Scientist: How does a nanobody grip a helical surface where greasy methionine, leucine and aromatic side chains sit among polar groups that need partners if buried? The target is a DUF982 domain-containing protein from an unclassified Mesorhizobium.

Its sequence is: MDHAHAISLVTMARHAWLNGFPITADVYMRQALRCANRLRDGRYKRQIFVIRNKMRPRVAAALSPSPVGV

The starting nanobody is: QVQLVESGGGLVQPGGSLRLSCVDSRSISSNYFRNWYRQAPGKERELVAALLPSGSTVYADSVKGRFTISRDNAKNTVYLQMRDLKPEDTAVYYCNLLDAYSGRPSPWGQGTQVTVSS

This is the structural model for those sequences.
């Protein structure tokens, strides 16, 4: 239960995001959010929410199959 | 179905070394994020090291310079080489794969115990 673990998860999310894996980036961000909740760090929790909200359109697009051949 | 088995743990003195292995019973493609986590008694499971599909690596600050994650594709094995072990490294160590595109995790295995004590 410390900030170092949450920071490591956000770092992995950033690497996944920059390498074109938005769904996996959000998986790491959800883990970071759970860690921030346990730390009771309201400011850090809000930062994670803001980042995830910015990620949402690309994550949602990646979860929705493109219409192909229909 | 991906099935992972961790091994290589044990009792070691401070300053010692261990190499953990994680074997997939089926072939693993290059499209996984490969992670090592650990869980100390009474604590939450934490990320220790990760190997990206690109081959890039990420380490928790507490283990940087001491731990090395690697893979052997021919053996479908992910390794965690641990050096300069400290009592605070005592935990059950787990490997986990995330599908690079879907983020779907592998099931958790039983883990392998690492105990660092004099």
């Amino acid at each position: 239960m410390d900030h170092a673990h949450a920071i490591s998860l956000v770092t992995m999310a950033r690497h996944a995001w920059l390498n074109g894996f938005p769904i996996t980036a959000d998986v790491y961000m959800r883990q970071a959010l759970r860690c921030a909740n346990r730390l009771r760090d309201g400011r850090y929790k809000r930062q994670i929410f803001v980042i995830r909200n910015k990620m949402r359109p690309r994550v949602a697009a990646a979860l929705s199959p493109s219409p192909v051949g229909v | 179905q991906v099935q992972l088995v961790e091994s290589g743990g044990g009792l070691v003195q401070p300053g010692g070394s261990l190499r953990l292995s994680c074997v997939d019973s089926r072939s693993i493609s290059s499209n996984y994020f490969r992670n090592w986590y650990r869980q100390a008694p009474g604590k939450e499971r934490e990320l220790v090291a990760a190997l990206l599909p690109s081959g890039s690596t990420v380490y928790a600050d507490s283990v940087k310079g001491r731990f090395t994650i690697s893979r052997d594709n021919a053996k479908n094995t992910v390794y965690l080489q641990m050096r300069d072990l400290k009592p605070e490294d005592t935990a059950v160590y787990y490997c986990n794969l995330l599908d690079a595109y879907s983020g779907r995790p592998s099931p958790w295995g039983q883990g392998t115990q690492v105990t660092v004590s004099s």

Colleague: It has to match both shape and polarity. All structures and binding outcomes here come from computation, with nothing measured. Numbering runs sequentially along each chain, without an antibody scheme.

At the start, the binder's Phe33, Ala50, Leu52 and Val58 gather around the target's Met12. The binder's Asn35 hydrogen-bonds to the target's Tyr28, and the CDR3 backbone to its Thr24.

Scientist: What happens with serine in place of the binder's Tyr59 and glutamate in place of Asp99?

Colleague: That design is predicted to bind better and becomes the running best. In CDR2, Tyr59 has no steady contact, while serine grazes the target's Ser8. In CDR3, Glu99 keeps aspartate's charge and its backbone hydrogen bond to the target's Thr24. These small differences do not explain the gain.

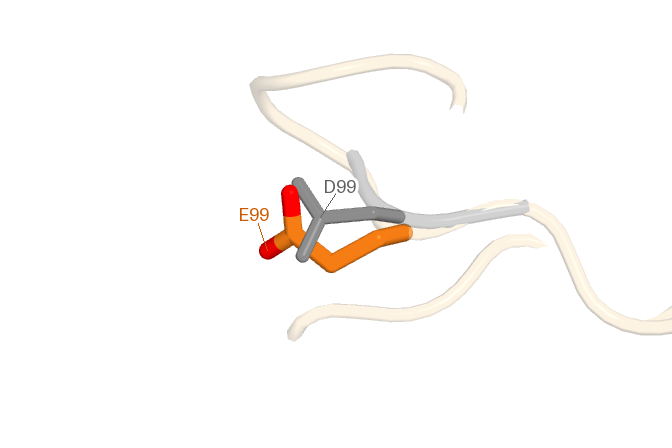
Glutamate in place of Asp99, with no target residue near enough to draw; close-ups show old side chains gray, new ones orange and target residues blue. The close-ups each come from a single predicted structure, whose polar contacts are dashed; the text goes by what most predictions agree on, which may be fewer bonds.

Scientist: On that design, what about arginine in place of Ser54 and aspartate in place of Gly103?

Colleague: The prediction is far worse binding, with no reliable pose, so Ser54 and Gly103 stay. Ser54 in CDR2 brushes the target's Asn19, and Gly103 in CDR3 hydrogen-bonds to its Thr24 through the backbone. A side chain at 103 may obstruct that close approach, though arginine could also be responsible.

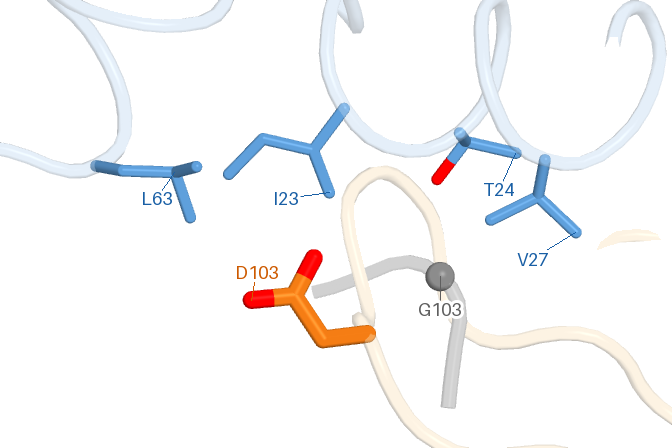
Aspartate in place of Gly103, overlaid on the earlier pose near the target's Ile23, Thr24 and Val27.

Scientist: And methionine in place of Ala50, with glycine in place of Leu52, both in CDR2?

Colleague: This pair is predicted to bind better, and both carry forward. Ala50 touches the target's Met12, whereas methionine also reaches His15. Glycine gives up leucine's contacts with both. Elsewhere, the binder's Leu47 gains the target's Tyr28 and Pro53 gains Phe21, while Phe33 loses Met12. Flexible methionine plausibly fills space that alanine leaves empty, but neither substitution is tested alone.

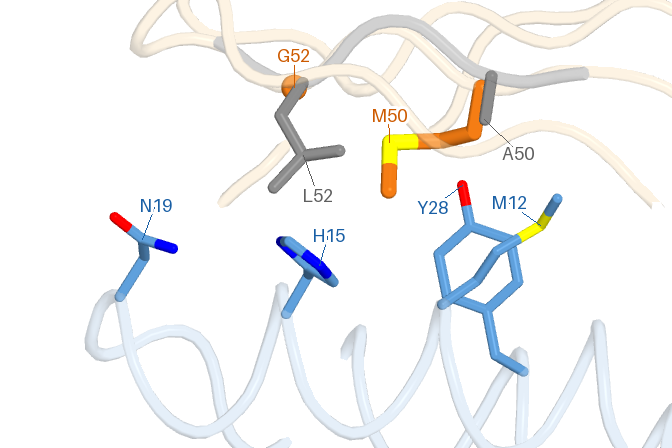
Methionine in place of Ala50 and glycine in place of Leu52, near the target's Met12, His15, Asn19 and Tyr28.

Scientist: How about valine in place of Asn35 and leucine in place of Ala100?

Colleague: Predicted binding is far worse, and the pose is uncertain, so neither is kept. Valine cannot make the side-chain hydrogen bond that Asn35 in CDR1 offers the target's Tyr28. Ala100 in CDR3 rests against the target's Phe21 with its backbone bonded to Thr24, where leucine may be too bulky.

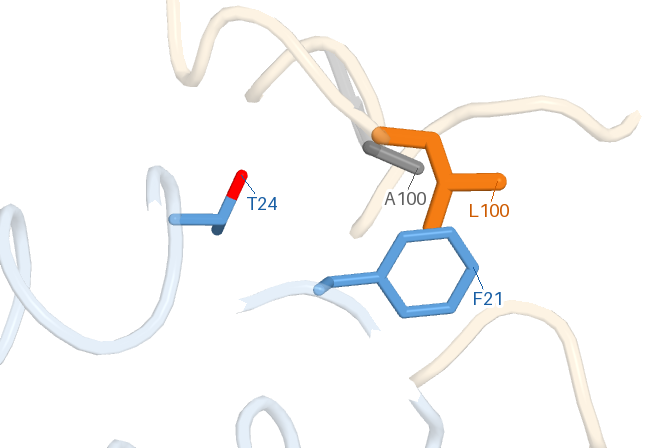
Leucine in place of Ala100, overlaid on the earlier pose beside the target's Phe21 and Thr24.

Scientist: Suppose we put phenylalanine in place of Ser29, leucine in place of Gly52 and lysine in place of Tyr101?

Colleague: Together they are predicted to bind better, giving a new running best. Position 29 in CDR1 has no steady contact either way. The restored Leu52 lies against the target's His15 and Asn19, and the binder's Met50 now meets Tyr28. In CDR3, Lys101 trades tyrosine's packing on the target's Phe21 for glancing contacts with Phe21, Ile23 and Thr24. Fuller CDR2 packing may help, though the credit cannot be divided.

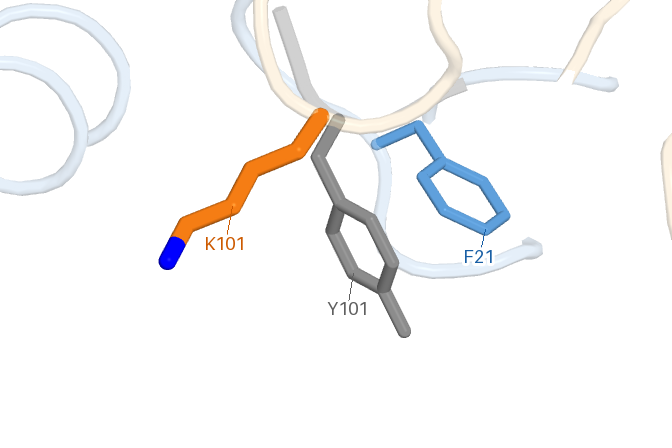
Lysine in place of Tyr101, beside the target's Phe21.

Scientist: What follows from alanine in place of Met50, phenylalanine in place of Leu52 and asparagine in place of Pro105?

Colleague: That variant is predicted to bind far worse and is dropped. Alanine keeps the target's Met12 but loses Tyr28, and Phe52 contacts Met12 and His15 instead of His15 and Asn19. Asn105 in CDR3 grazes the target's Val27, where proline has no steady contact. The binder's Leu47 also loses Met12 and Tyr28, and Pro53 loses Phe21, suggesting a general loosening of the hydrophobic packing.

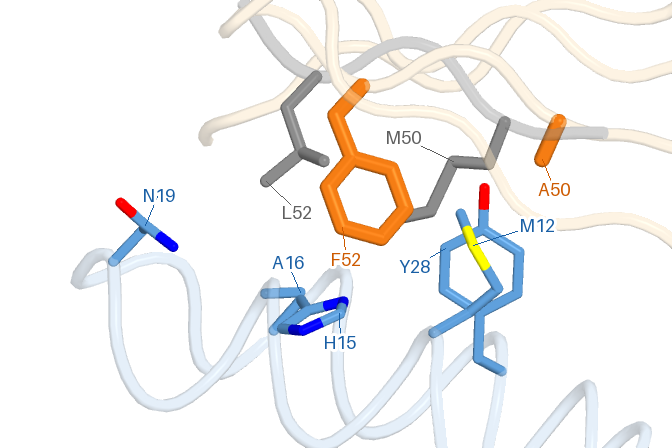
Phenylalanine in place of Leu52 and alanine in place of Met50, near the target's Met12, His15, Asn19 and Tyr28.

Scientist: What about asparagine in place of Leu52 and glycine in place of Ser102?

Colleague: Far worse binding is predicted, without a trustworthy pose, so the running best stands. Glycine is tolerated at 52, so losing leucine's contacts seems an incomplete explanation. Asparagine might bury an unpaired amide. Ser102 only skims the target's Ile23 and Thr24, but glycine there could make CDR3 floppier.

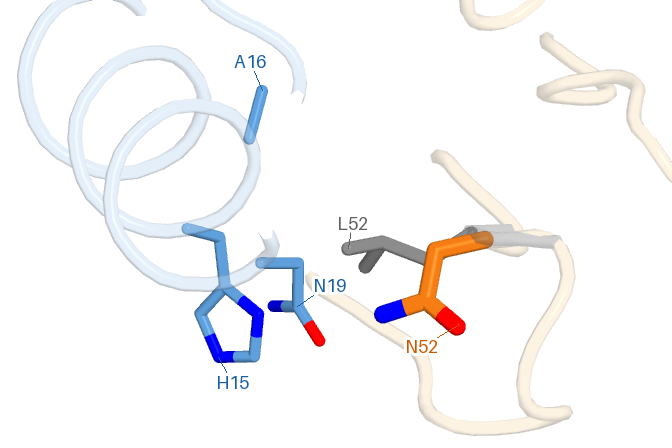
Asparagine in place of Leu52, near the target's His15, Ala16 and Asn19.

Scientist: And phenylalanine in place of Asn35, plus leucine in place of Val58?

Colleague: They are predicted to bind far worse, with no dependable pose, and are discarded. Phenylalanine, like valine, lacks the amide that bonds to the target's Tyr28. Val58 in CDR2 sits against the target's Met12 and His15, where a longer leucine might crowd the helix.

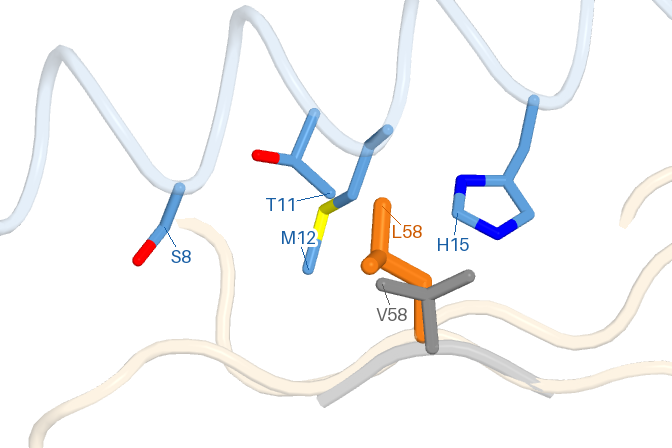
Leucine in place of Val58, overlaid on the earlier pose near the target's Thr11, Met12 and His15.

Scientist: How does the step with threonine in place of Ser54 and leucine in place of Lys101 fare?

Colleague: It is predicted to bind far worse, its pose is unresolved, and it is set aside. Both original residues touch the target only lightly, Ser54 at Asn19 and Lys101 around Phe21, so contacts offer little explanation.

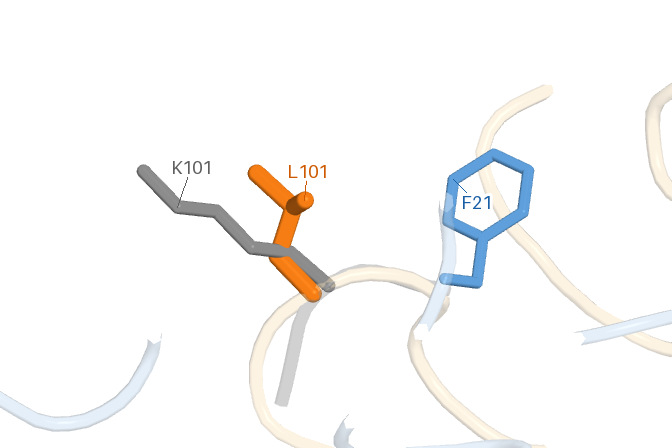
Leucine in place of Lys101, overlaid on the earlier pose beside the target's Phe21.

Scientist: Consider alanine in place of Met50, threonine in place of Val58 and valine in place of Ala100.

Colleague: The combination is predicted to bind far worse, with no clear pose, and none is retained. Alanine shortens the side chain spanning the target's Met12 and Tyr28. Threonine resembles valine in shape but brings a hydroxyl toward greasy Met12, while Val100 adds bulk beside the target's Phe21. Any could contribute.

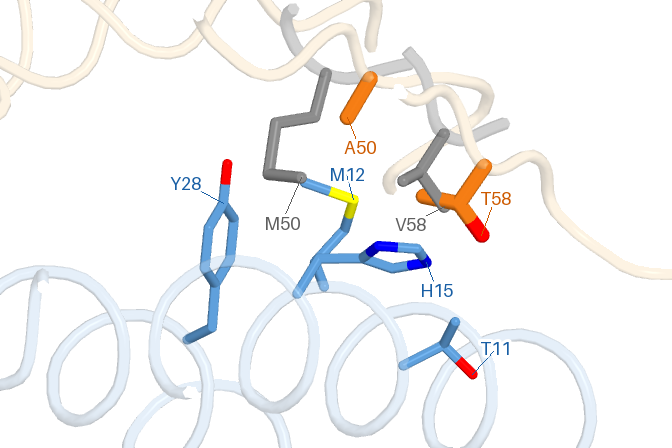
Threonine in place of Val58 and alanine in place of Met50, near the target's Met12, His15 and Tyr28.

Scientist: What of threonine in place of Ser54, valine in place of Leu98 and phenylalanine in place of Gly103?

Colleague: Binding is predicted to be far worse and the pose is doubtful, so nothing carries forward. Leu98 in CDR3 nestles against the target's Thr24, Val27 and Tyr28, which shorter valine may not reach. Phenylalanine, like aspartate, could obstruct the backbone at 103. Threonine's share near the target's Asn19 is unknown.

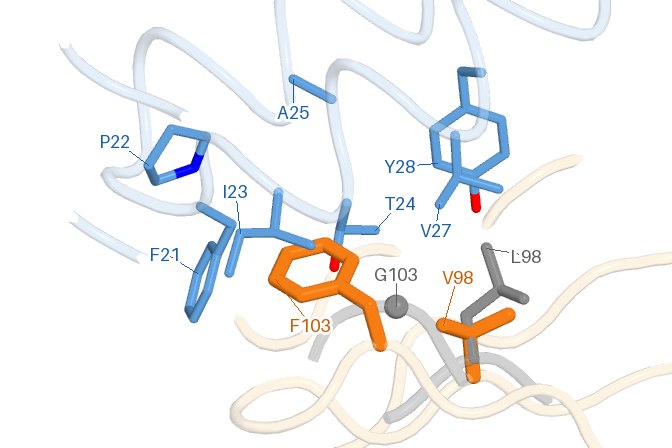
Phenylalanine in place of Gly103 and valine in place of Leu98, overlaid on the earlier pose near the target's Thr24, Val27 and Tyr28.

Scientist: And lysine in place of Ser59, with proline in place of Ser102?

Colleague: The pair is predicted to bind far worse, lacks a convincing pose and is dropped. Ser59 now just brushes the target's Met12, and Ser102 its Ile23 and Thr24. Proline restricts the backbone and might distort the neighbouring hydrogen bonds to Thr24.

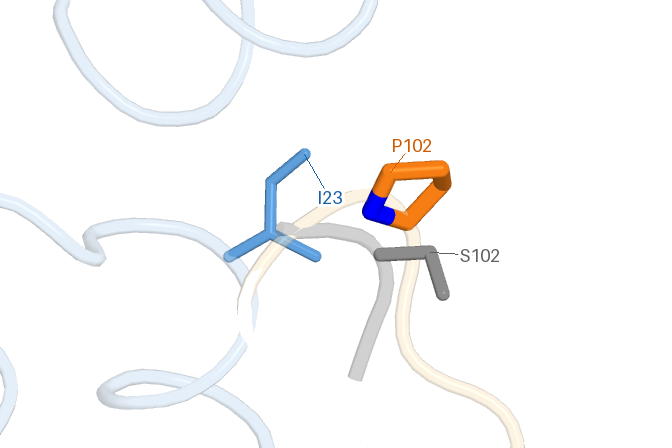
Proline in place of Ser102, overlaid on the earlier pose beside the target's Ile23.

Scientist: What if methionine goes in place of both Phe33 and Pro53?

Colleague: Predicted binding is far worse, with no settled pose, so both originals remain. Phe33 in CDR1 fits among the target's Ala16, Phe21, Thr24 and Tyr28, and Pro53 in CDR2 also leans on Phe21. Methionine is hydrophobic too, but may not reproduce the shape of either ring.

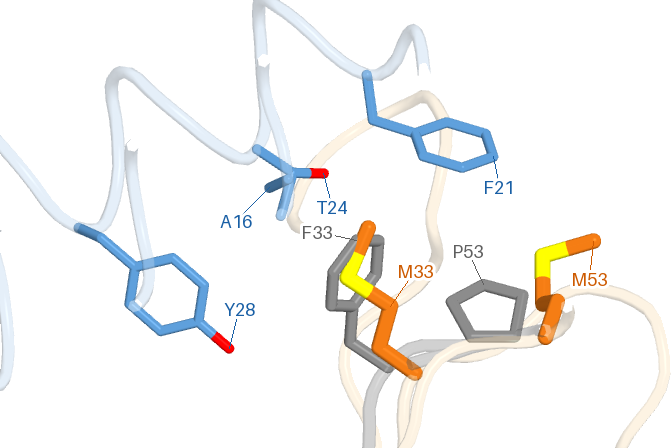
Methionine in place of Phe33 and Pro53, near the target's Ala16, Phe21, Thr24 and Tyr28.

Scientist: How about threonine in place of Val58 and phenylalanine in place of Lys101?

Colleague: This is predicted to bind far worse, with an unreliable pose, and is not adopted. Threonine again adds polarity beside the target's Met12. Earlier designs accommodate tyrosine at 101, against the target's Phe21, so ring size alone is an unlikely explanation.

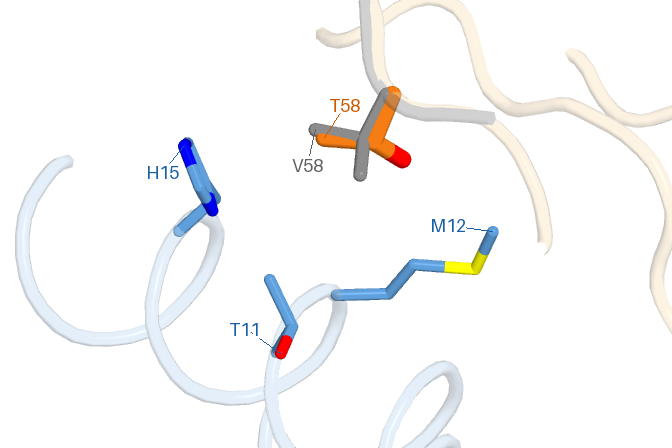
Threonine in place of Val58, overlaid on the earlier pose near the target's Thr11, Met12 and His15.

Scientist: And threonine in place of Leu52, with glutamine in place of Pro53?

Colleague: That design is predicted to bind far worse, leaving the running best unchanged. Thr52 keeps the target's His15 but loses Asn19, and Gln53 still meets Phe21. With so much contact preserved, added polarity or the loss of proline's rigidity may be the cost.

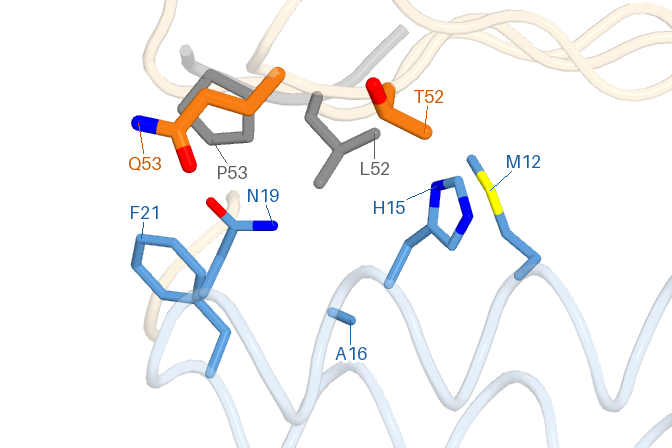
Threonine in place of Leu52 and glutamine in place of Pro53, near the target's His15, Asn19 and Phe21.

Scientist: What about serine in place of Pro53, valine in place of Ala100 and arginine in place of Ser102?

Colleague: They are predicted to bind far worse, with no credible pose, and are left out. Pro53 and Ala100 both touch the target's Phe21, and serine and valine may upset that fit. Arginine adds bulk and charge where Ser102 skims the target's Ile23 and Thr24. The effects cannot be separated.

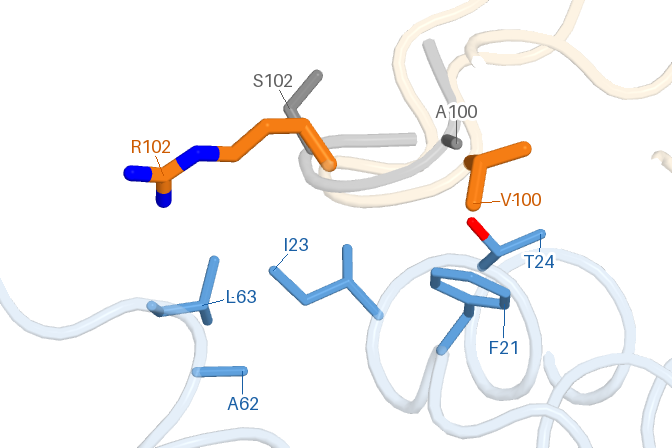
Valine in place of Ala100 and arginine in place of Ser102, near the target's Phe21, Ile23 and Thr24.

Scientist: Which design is best overall?

Colleague: The one from the fifth step, with Phe29, Met50, Ser59, Glu99 and Lys101, and Leu52 restored. It is predicted to bind far better than the start, with a confidently modelled interface.

Its sequence is: QVQLVESGGGLVQPGGSLRLSCVDSRSIFSNYFRNWYRQAPGKERELVAMLLPSGSTVSADSVKGRFTISRDNAKNTVYLQMRDLKPEDTAVYYCNLLEAKSGRPSPWGQGTQVTVSS

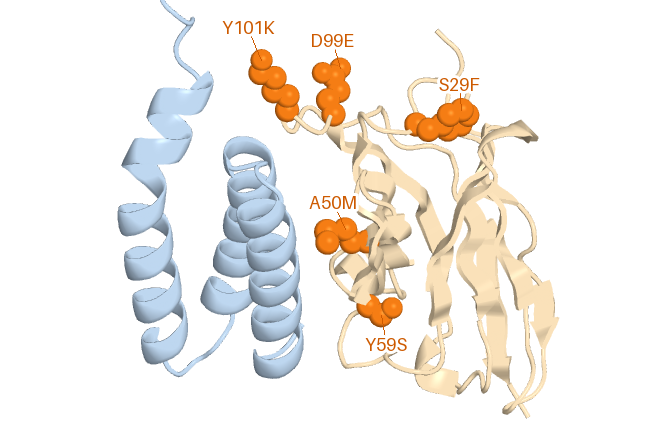
The final complex, with the target pale blue, the binder pale orange and side chains that differ from the start as orange spheres.

Scientist: So what does this target want from a binder?

Colleague: The predictions favor hydrophobic cover for its Met12, His15, Phe21 and Tyr28. The binder supplies this with an aromatic ring at 33, long aliphatic or methionine side chains at 47, 50, 52 and 98, and compact Pro53, Val58 and Ala100.

They also favor keeping the polar pairings: the binder's Asn35 with the target's Tyr28, Tyr37 with Gln31, Glu46 with His5, and Glu44 in a salt bridge with Arg38. The binder's backbone bonds to the target's Ser8 at position 61, and to Thr24 at 99, 100 and 103.

Avoid nonpolar replacements at 35, polar ones at 52, 53 and 58, and added bulk at 100 and 103. Each warning rests on combined substitutions, so it is a lead to test singly.